Q: What is the target, and how does the starting design sit on it?

A target sequence for the Mu-like prophage FluMu N-terminal domain-containing protein from Zooshikellaceae: MPEGYLIRSKQSPGFRRCNRYFPYEGITIPTNELDADTLATLKAEPRLIIKHGEFEGLAEEVEINKTTPDALEDIIEVIGMLDANHNEDDWAKDGKPKVEAIEGLLGKDVSAAQRNQAWAEYQQRVK

The starting design, a 65-residue minibinder: GPKPKAGESEVEFIERRKRQNEDLVDWIMRKLAVLPDSETVRRDRLLRHYNEAMANIAALDALLA

A: All structures and binding outcomes here are computed, not measured. The binder's first helix lays L24 and W27 over a patch around target M81 and L105. Its second sets R42, R45 and R48 against the target's acidic D70, D74 and E77. Its N-terminus reaches target G104, G107 and D109.

Q: The first candidate has L to D at position 24 of the binder. What happens?

A: It is a predicted loss. L24 lies against target M81 and L105, whereas the aspartate version cannot be placed reliably. In this sequence, a charge may be a poor replacement for that nonpolar contact.

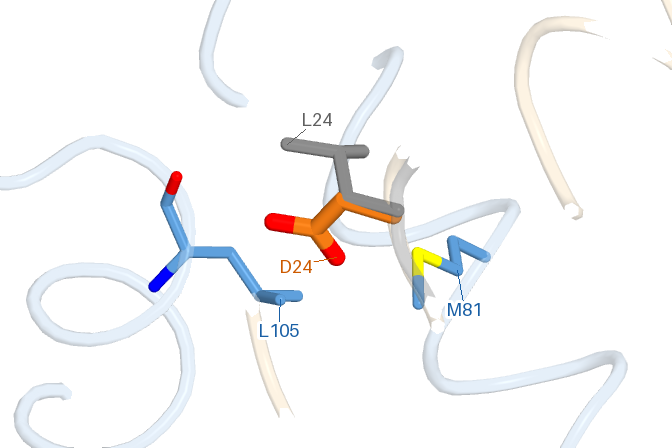
L to D at position 24 on the earlier pose, near target M81 and L105, with the old side chain gray, the new orange and target residues blue. The close-ups each come from a single predicted structure, whose polar contacts are dashed; the text goes by what most predictions agree on, which may be fewer bonds.

Q: And D to N at position 23?

A: Predicted binding falls, and the pose becomes uncertain. D23 only grazes target M81, so its contacts do not explain why.

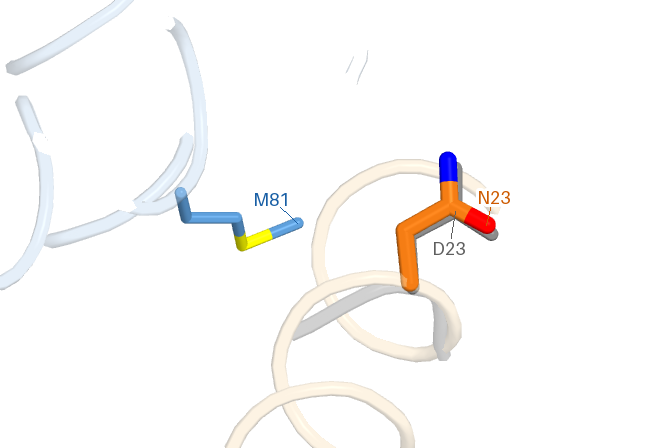
D to N at position 23 on the earlier pose, beside target M81.

Q: What about N to F at position 21, W to Y at 27 and E to N at 52?

A: They bring a large predicted gain and form the new parent sequence. N21 hardly reaches target G104, but F21 rests on target L105, plausibly burying more nonpolar surface. Y27 keeps target G80 and M81 while trading E77 for A84, and N52 brushes target L105 and L106. In the shifted pose, binder K5 pairs with target D89 and binder R17 meets target G104, though some N-terminal contacts go. No single substitution can take the credit.

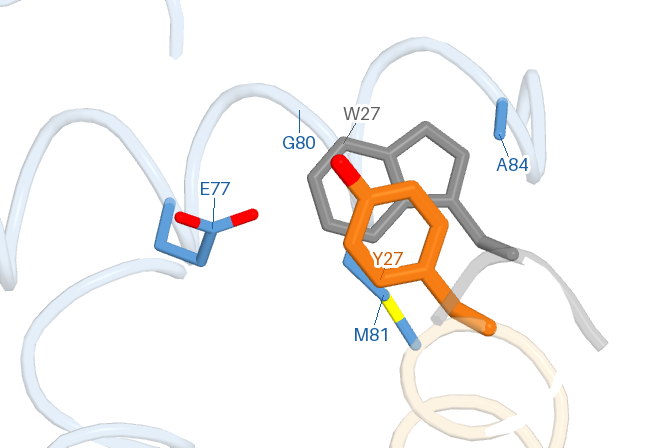
W to Y at position 27, with target E77, G80, M81 and A84.

Q: Next, V to L at position 25, K to Q at 31 and H to L at 49?

A: This is a predicted gain, and all three carry forward. Positions 25 and 31 make no lasting target contact. L49 gives up histidine's hydrogen bond to target D74 but stays against target E77, while binder L24 picks up target L105. Closer nonpolar packing may outweigh the lost bond.

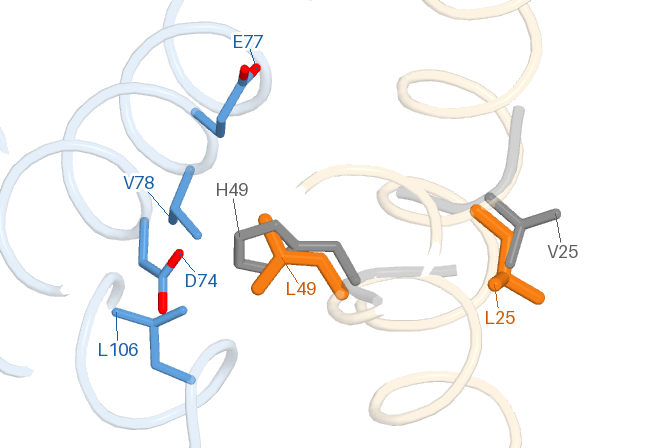
H to L at position 49 and V to L at 25, with target D74, E77, V78 and L106.

Q: K to V at position 5, Y to G at 27 and R to E at 48?

A: The predicted loss is large, with no dependable pose. Valine cannot keep the salt bridge to target D89, glycine has no ring to cover target M81, and glutamate would probably repel target D74. Any could contribute.

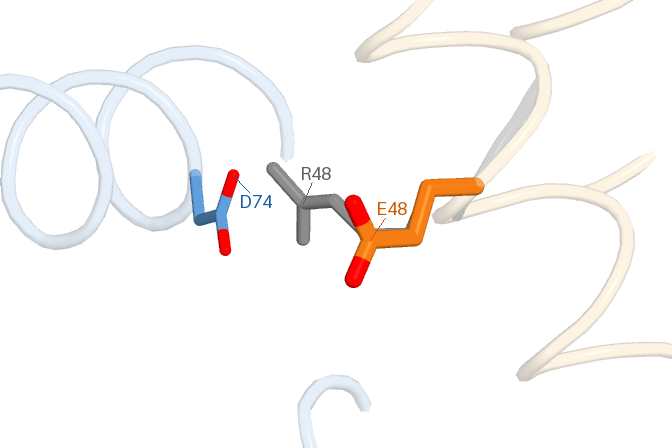
R to E at position 48 on the earlier pose, near target D74.

Q: F to I at position 21, L to P at 24 and L to M at 46?

A: Predicted binding drops steeply, and the binder finds no settled placement. The original residues cover target L105, M81 and E77. Proline is a likely suspect because it disrupts helices, but its effect is not isolated.

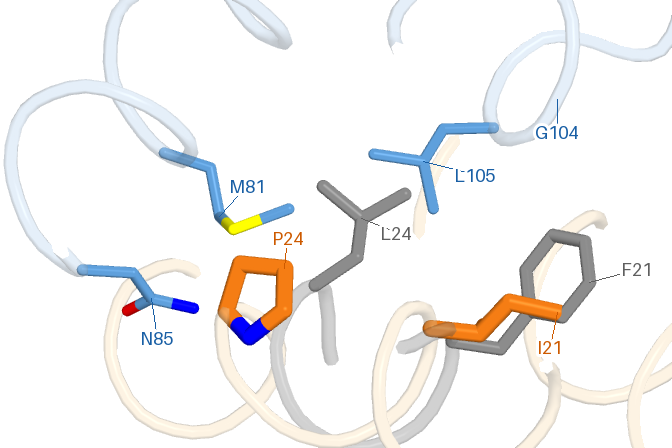
L to P at position 24 and F to I at 21 on the earlier pose, with target M81, N85, G104 and L105.

Q: K to Y at position 5, L to V at 24 and L to K at 46?

A: A large predicted loss follows. Y5 loses target D89, while V24 still reaches target M81 and L105. K46 forms a salt bridge with target E77, but binder R42 loses that partner and R45 loses target D70. The new charge may compete with existing pairs instead of adding to them.

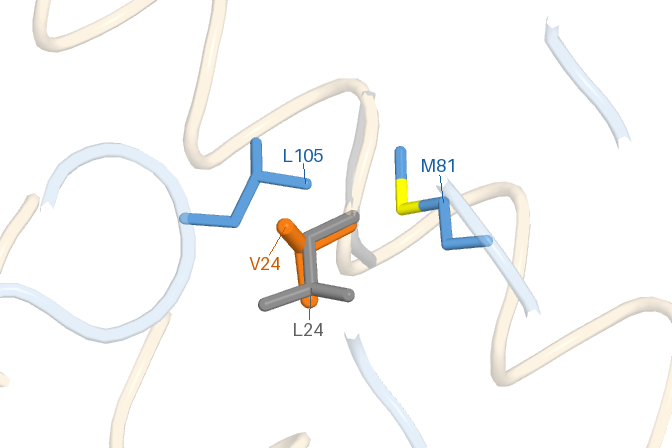
L to V at position 24 on the new pose, with target M81 and L105.

Q: How do L to D at position 24, L to I at 49 and N to D at 51 fare together?

A: Predicted binding is essentially unchanged, so the parent sequence stays. D24 keeps leucine's neighbors and hydrogen-bonds to target N85. I49 extends from target E77 to M81 and L106, and position 51 remains out of contact. Binder R16 replaces K5 at target D89. Aspartate at 24 is therefore tolerated in this setting, perhaps through those compensating contacts.

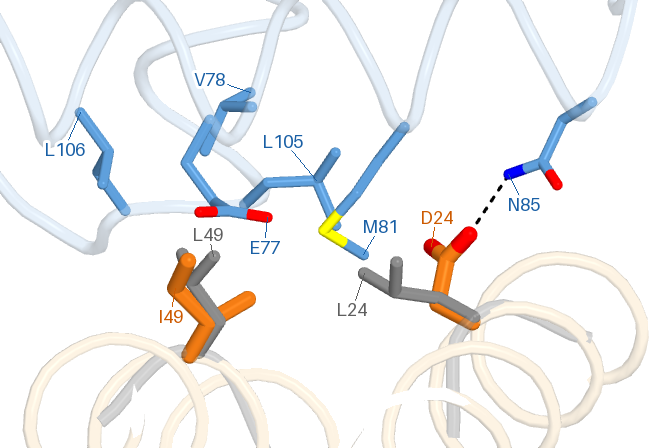
L to I at position 49 and L to D at 24 on the new pose, with target E77, M81, N85 and L106.

Q: R to M at position 48, alone?

A: That gives a predicted loss. Methionine touches target P69 instead of pairing with D74, and binder R45 loses target D70. The positive charge seems to help hold this helix against the acidic patch.

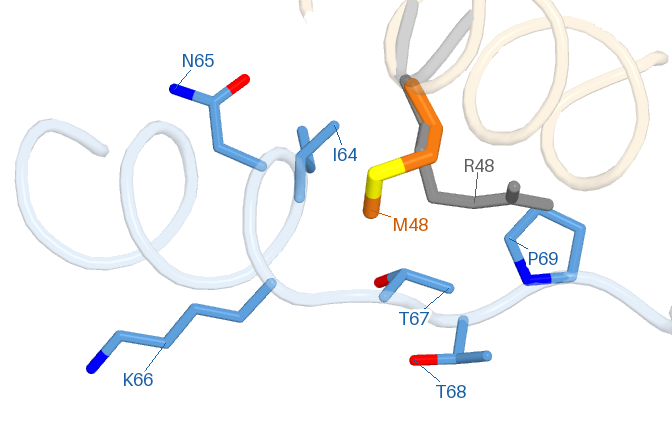
R to M at position 48 on the new pose, with target I64 through P69.

Q: Y to M at position 27, R to F at 45 and L to V at 49?

A: The candidate shows a predicted loss and docks differently. M27 keeps only target M81. F45 lies against target D74, E77 and L106, and V49 moves from target E77 to M81 and L105. These contacts apparently cannot replace tyrosine's coverage and arginine's salt bridges.

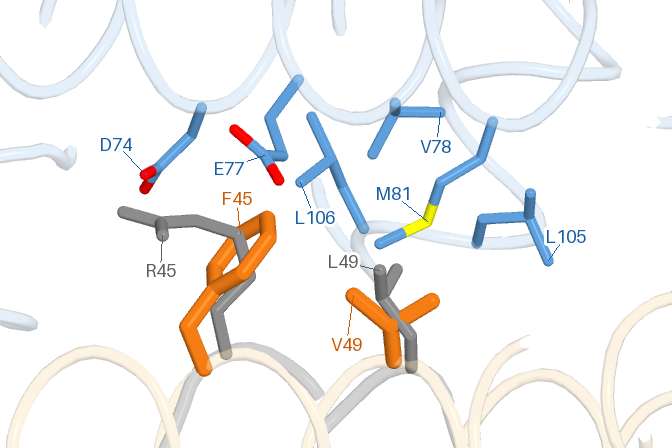
R to F at position 45 and L to V at 49 on the new pose, with target D74, E77, M81, L105 and L106.

Q: N to H at position 56?

A: It yields a predicted gain and joins the parent sequence. N56 has no regular partner, and H56 only skims target G107. The pose shifts, but so light a contact leaves the gain unexplained.

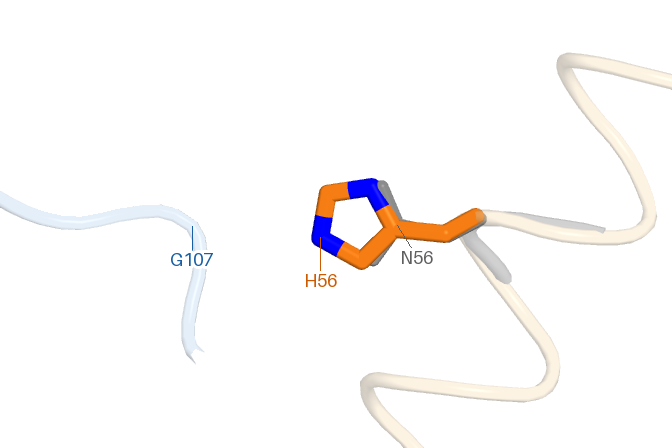
N to H at position 56 on the new pose, near target G107.

Q: L to E at position 24, with A to L at both 58 and 59?

A: The result is a large predicted loss. E24 keeps target M81 and L105, but puts a charge by nonpolar groups. Binder L58 finds no partner, and L59 reaches target I27 and L58, outside the main site. Other new contacts with the target's N-terminal region come alongside the loss of binder R45's bridge to target D70.

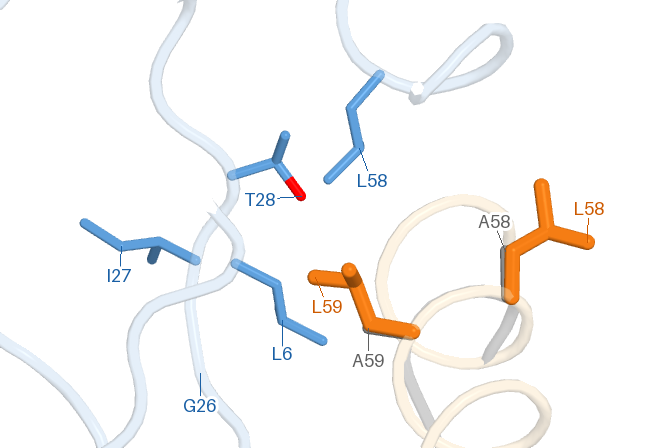
A to L at positions 59 and 58 on the new pose, with target L6, G26, I27, T28 and L58.

Q: R to S at position 48?

A: Predicted binding weakens. Serine loses target D74, and binder R45 again parts from target D70. As with methionine, this suggests R48 also steadies its neighbor's pairing.

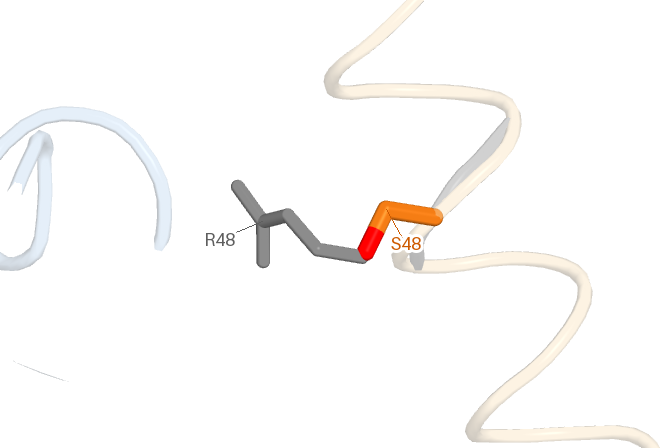
R to S at position 48 on the new pose, with no target residue close enough to draw.

Q: R to L at position 17, L to M at 24 and Y to E at 50?

A: They amount to a predicted loss. L17 drops arginine's hydrogen bond to the backbone of target G104, and M24 trades target L105 for V78. Position 50 stays out of contact. A looser hold on target G104 and L105 may be responsible, despite a new backbone bond from binder N52 to the latter.

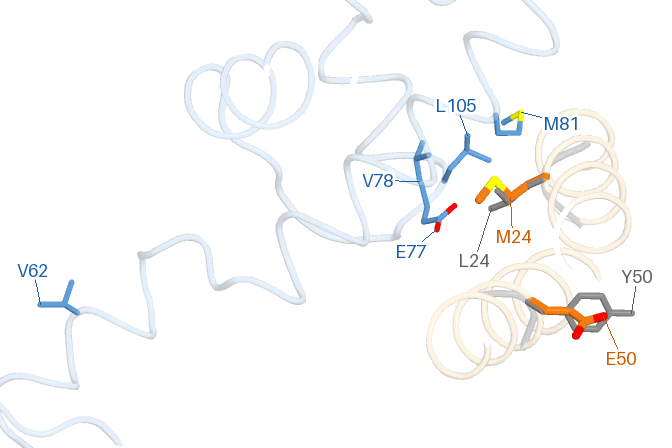
L to M at position 24 and Y to E at 50, with target E77, V78, M81 and L105.

Q: F to Y at position 21, R to G at 45 and L to V at 47?

A: Here the predicted loss is large. Y21 keeps target L105 and adds a hydrogen bond to target G104, while position 47 touches nothing consistently. G45 forfeits the bridges to target D70 and D74 and may loosen the helix, which could dominate even though binder R48 picks up target D70.

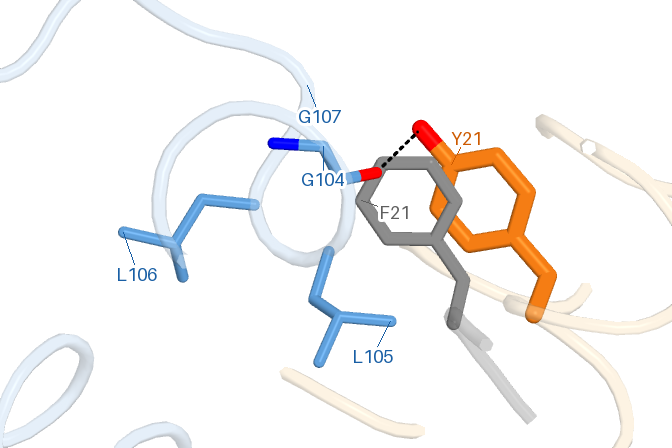
F to Y at position 21, with target G104 through G107.

Q: L to Q at position 24, L to I at 47 and A to V at 53?

A: The prediction stays about level, and the parent sequence stands. Q24 leaves target L105 but hydrogen-bonds to target N85 and the M81 backbone. V53 grazes target L105, and I47 has no partner. The new bonds may offset binder R17's lost hold on target G104.

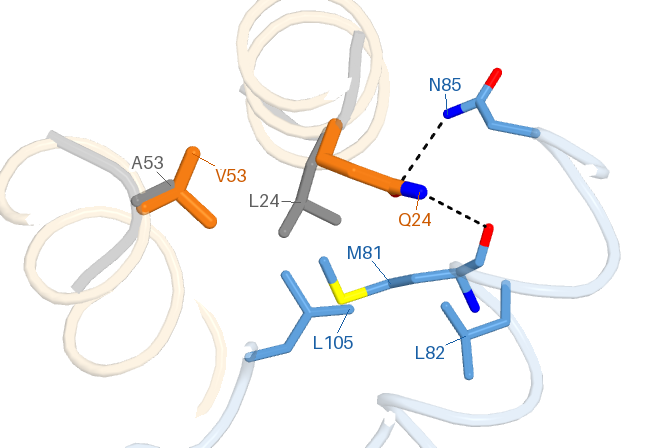
L to Q at position 24 and A to V at 53 on the new pose, with target M81, L82, N85 and L105.

Q: L to V at position 24, R to Y at 42 and L to N at 47?

A: Predicted binding falls sharply. V24 retains target M81 and L105, Y42 reduces a salt bridge with target E77 to a hydrogen bond, and N47 stays clear. Binder F21 loses target L105 and Y27 loses target A84, suggesting both helices sit less well.

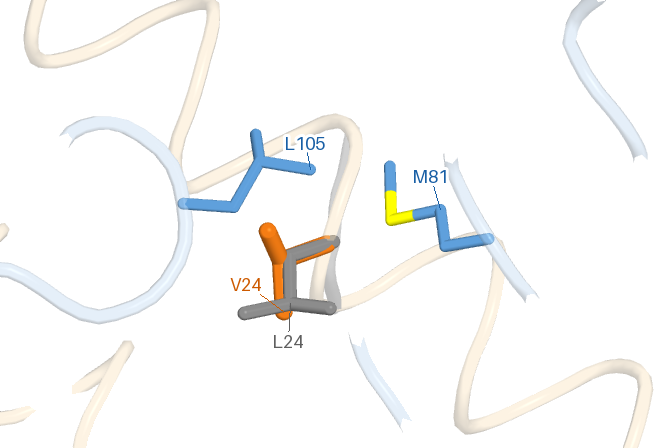
L to V at position 24 on the new pose, with target M81 and L105.

Q: Which design comes out best?

A: The parent sequence with F21, L25, Y27, Q31, L49, N52 and H56, a large predicted gain over the start, with a confidently modelled interface: GPKPKAGESEVEFIERRKRQFEDLLDYIMRQLAVLPDSETVRRDRLLRLYNNAMAHIAALDALLA

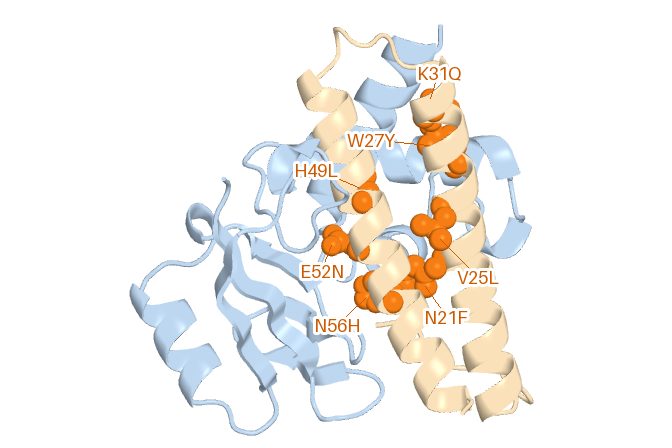
The final complex, with the target pale blue, the binder pale orange and side chains that differ from the start as orange spheres.

Q: What does this target want from a binder?

A: The predictions favor aromatic residues at binder positions 21 and 27 and leucine at 24, covering target L105, M81, G80 and A84. Aspartate or glutamine at 24 holds level only in combinations where it bonds to target N85. Arginines at 42, 45 and 48 suit the target's acidic D70, D74 and E77, with nonpolar side chains at 46 and 49 beside them. Binder K5 and R17 secure the edge at target D89 and G104, and histidine is favored at 56 for unclear reasons.

The predictions disfavor removing those arginines, most clearly at 48. With less certainty, since the substitutions come in groups, they also disfavor valine at 24, a smaller side chain at 27, and proline or glycine within the contacting helices.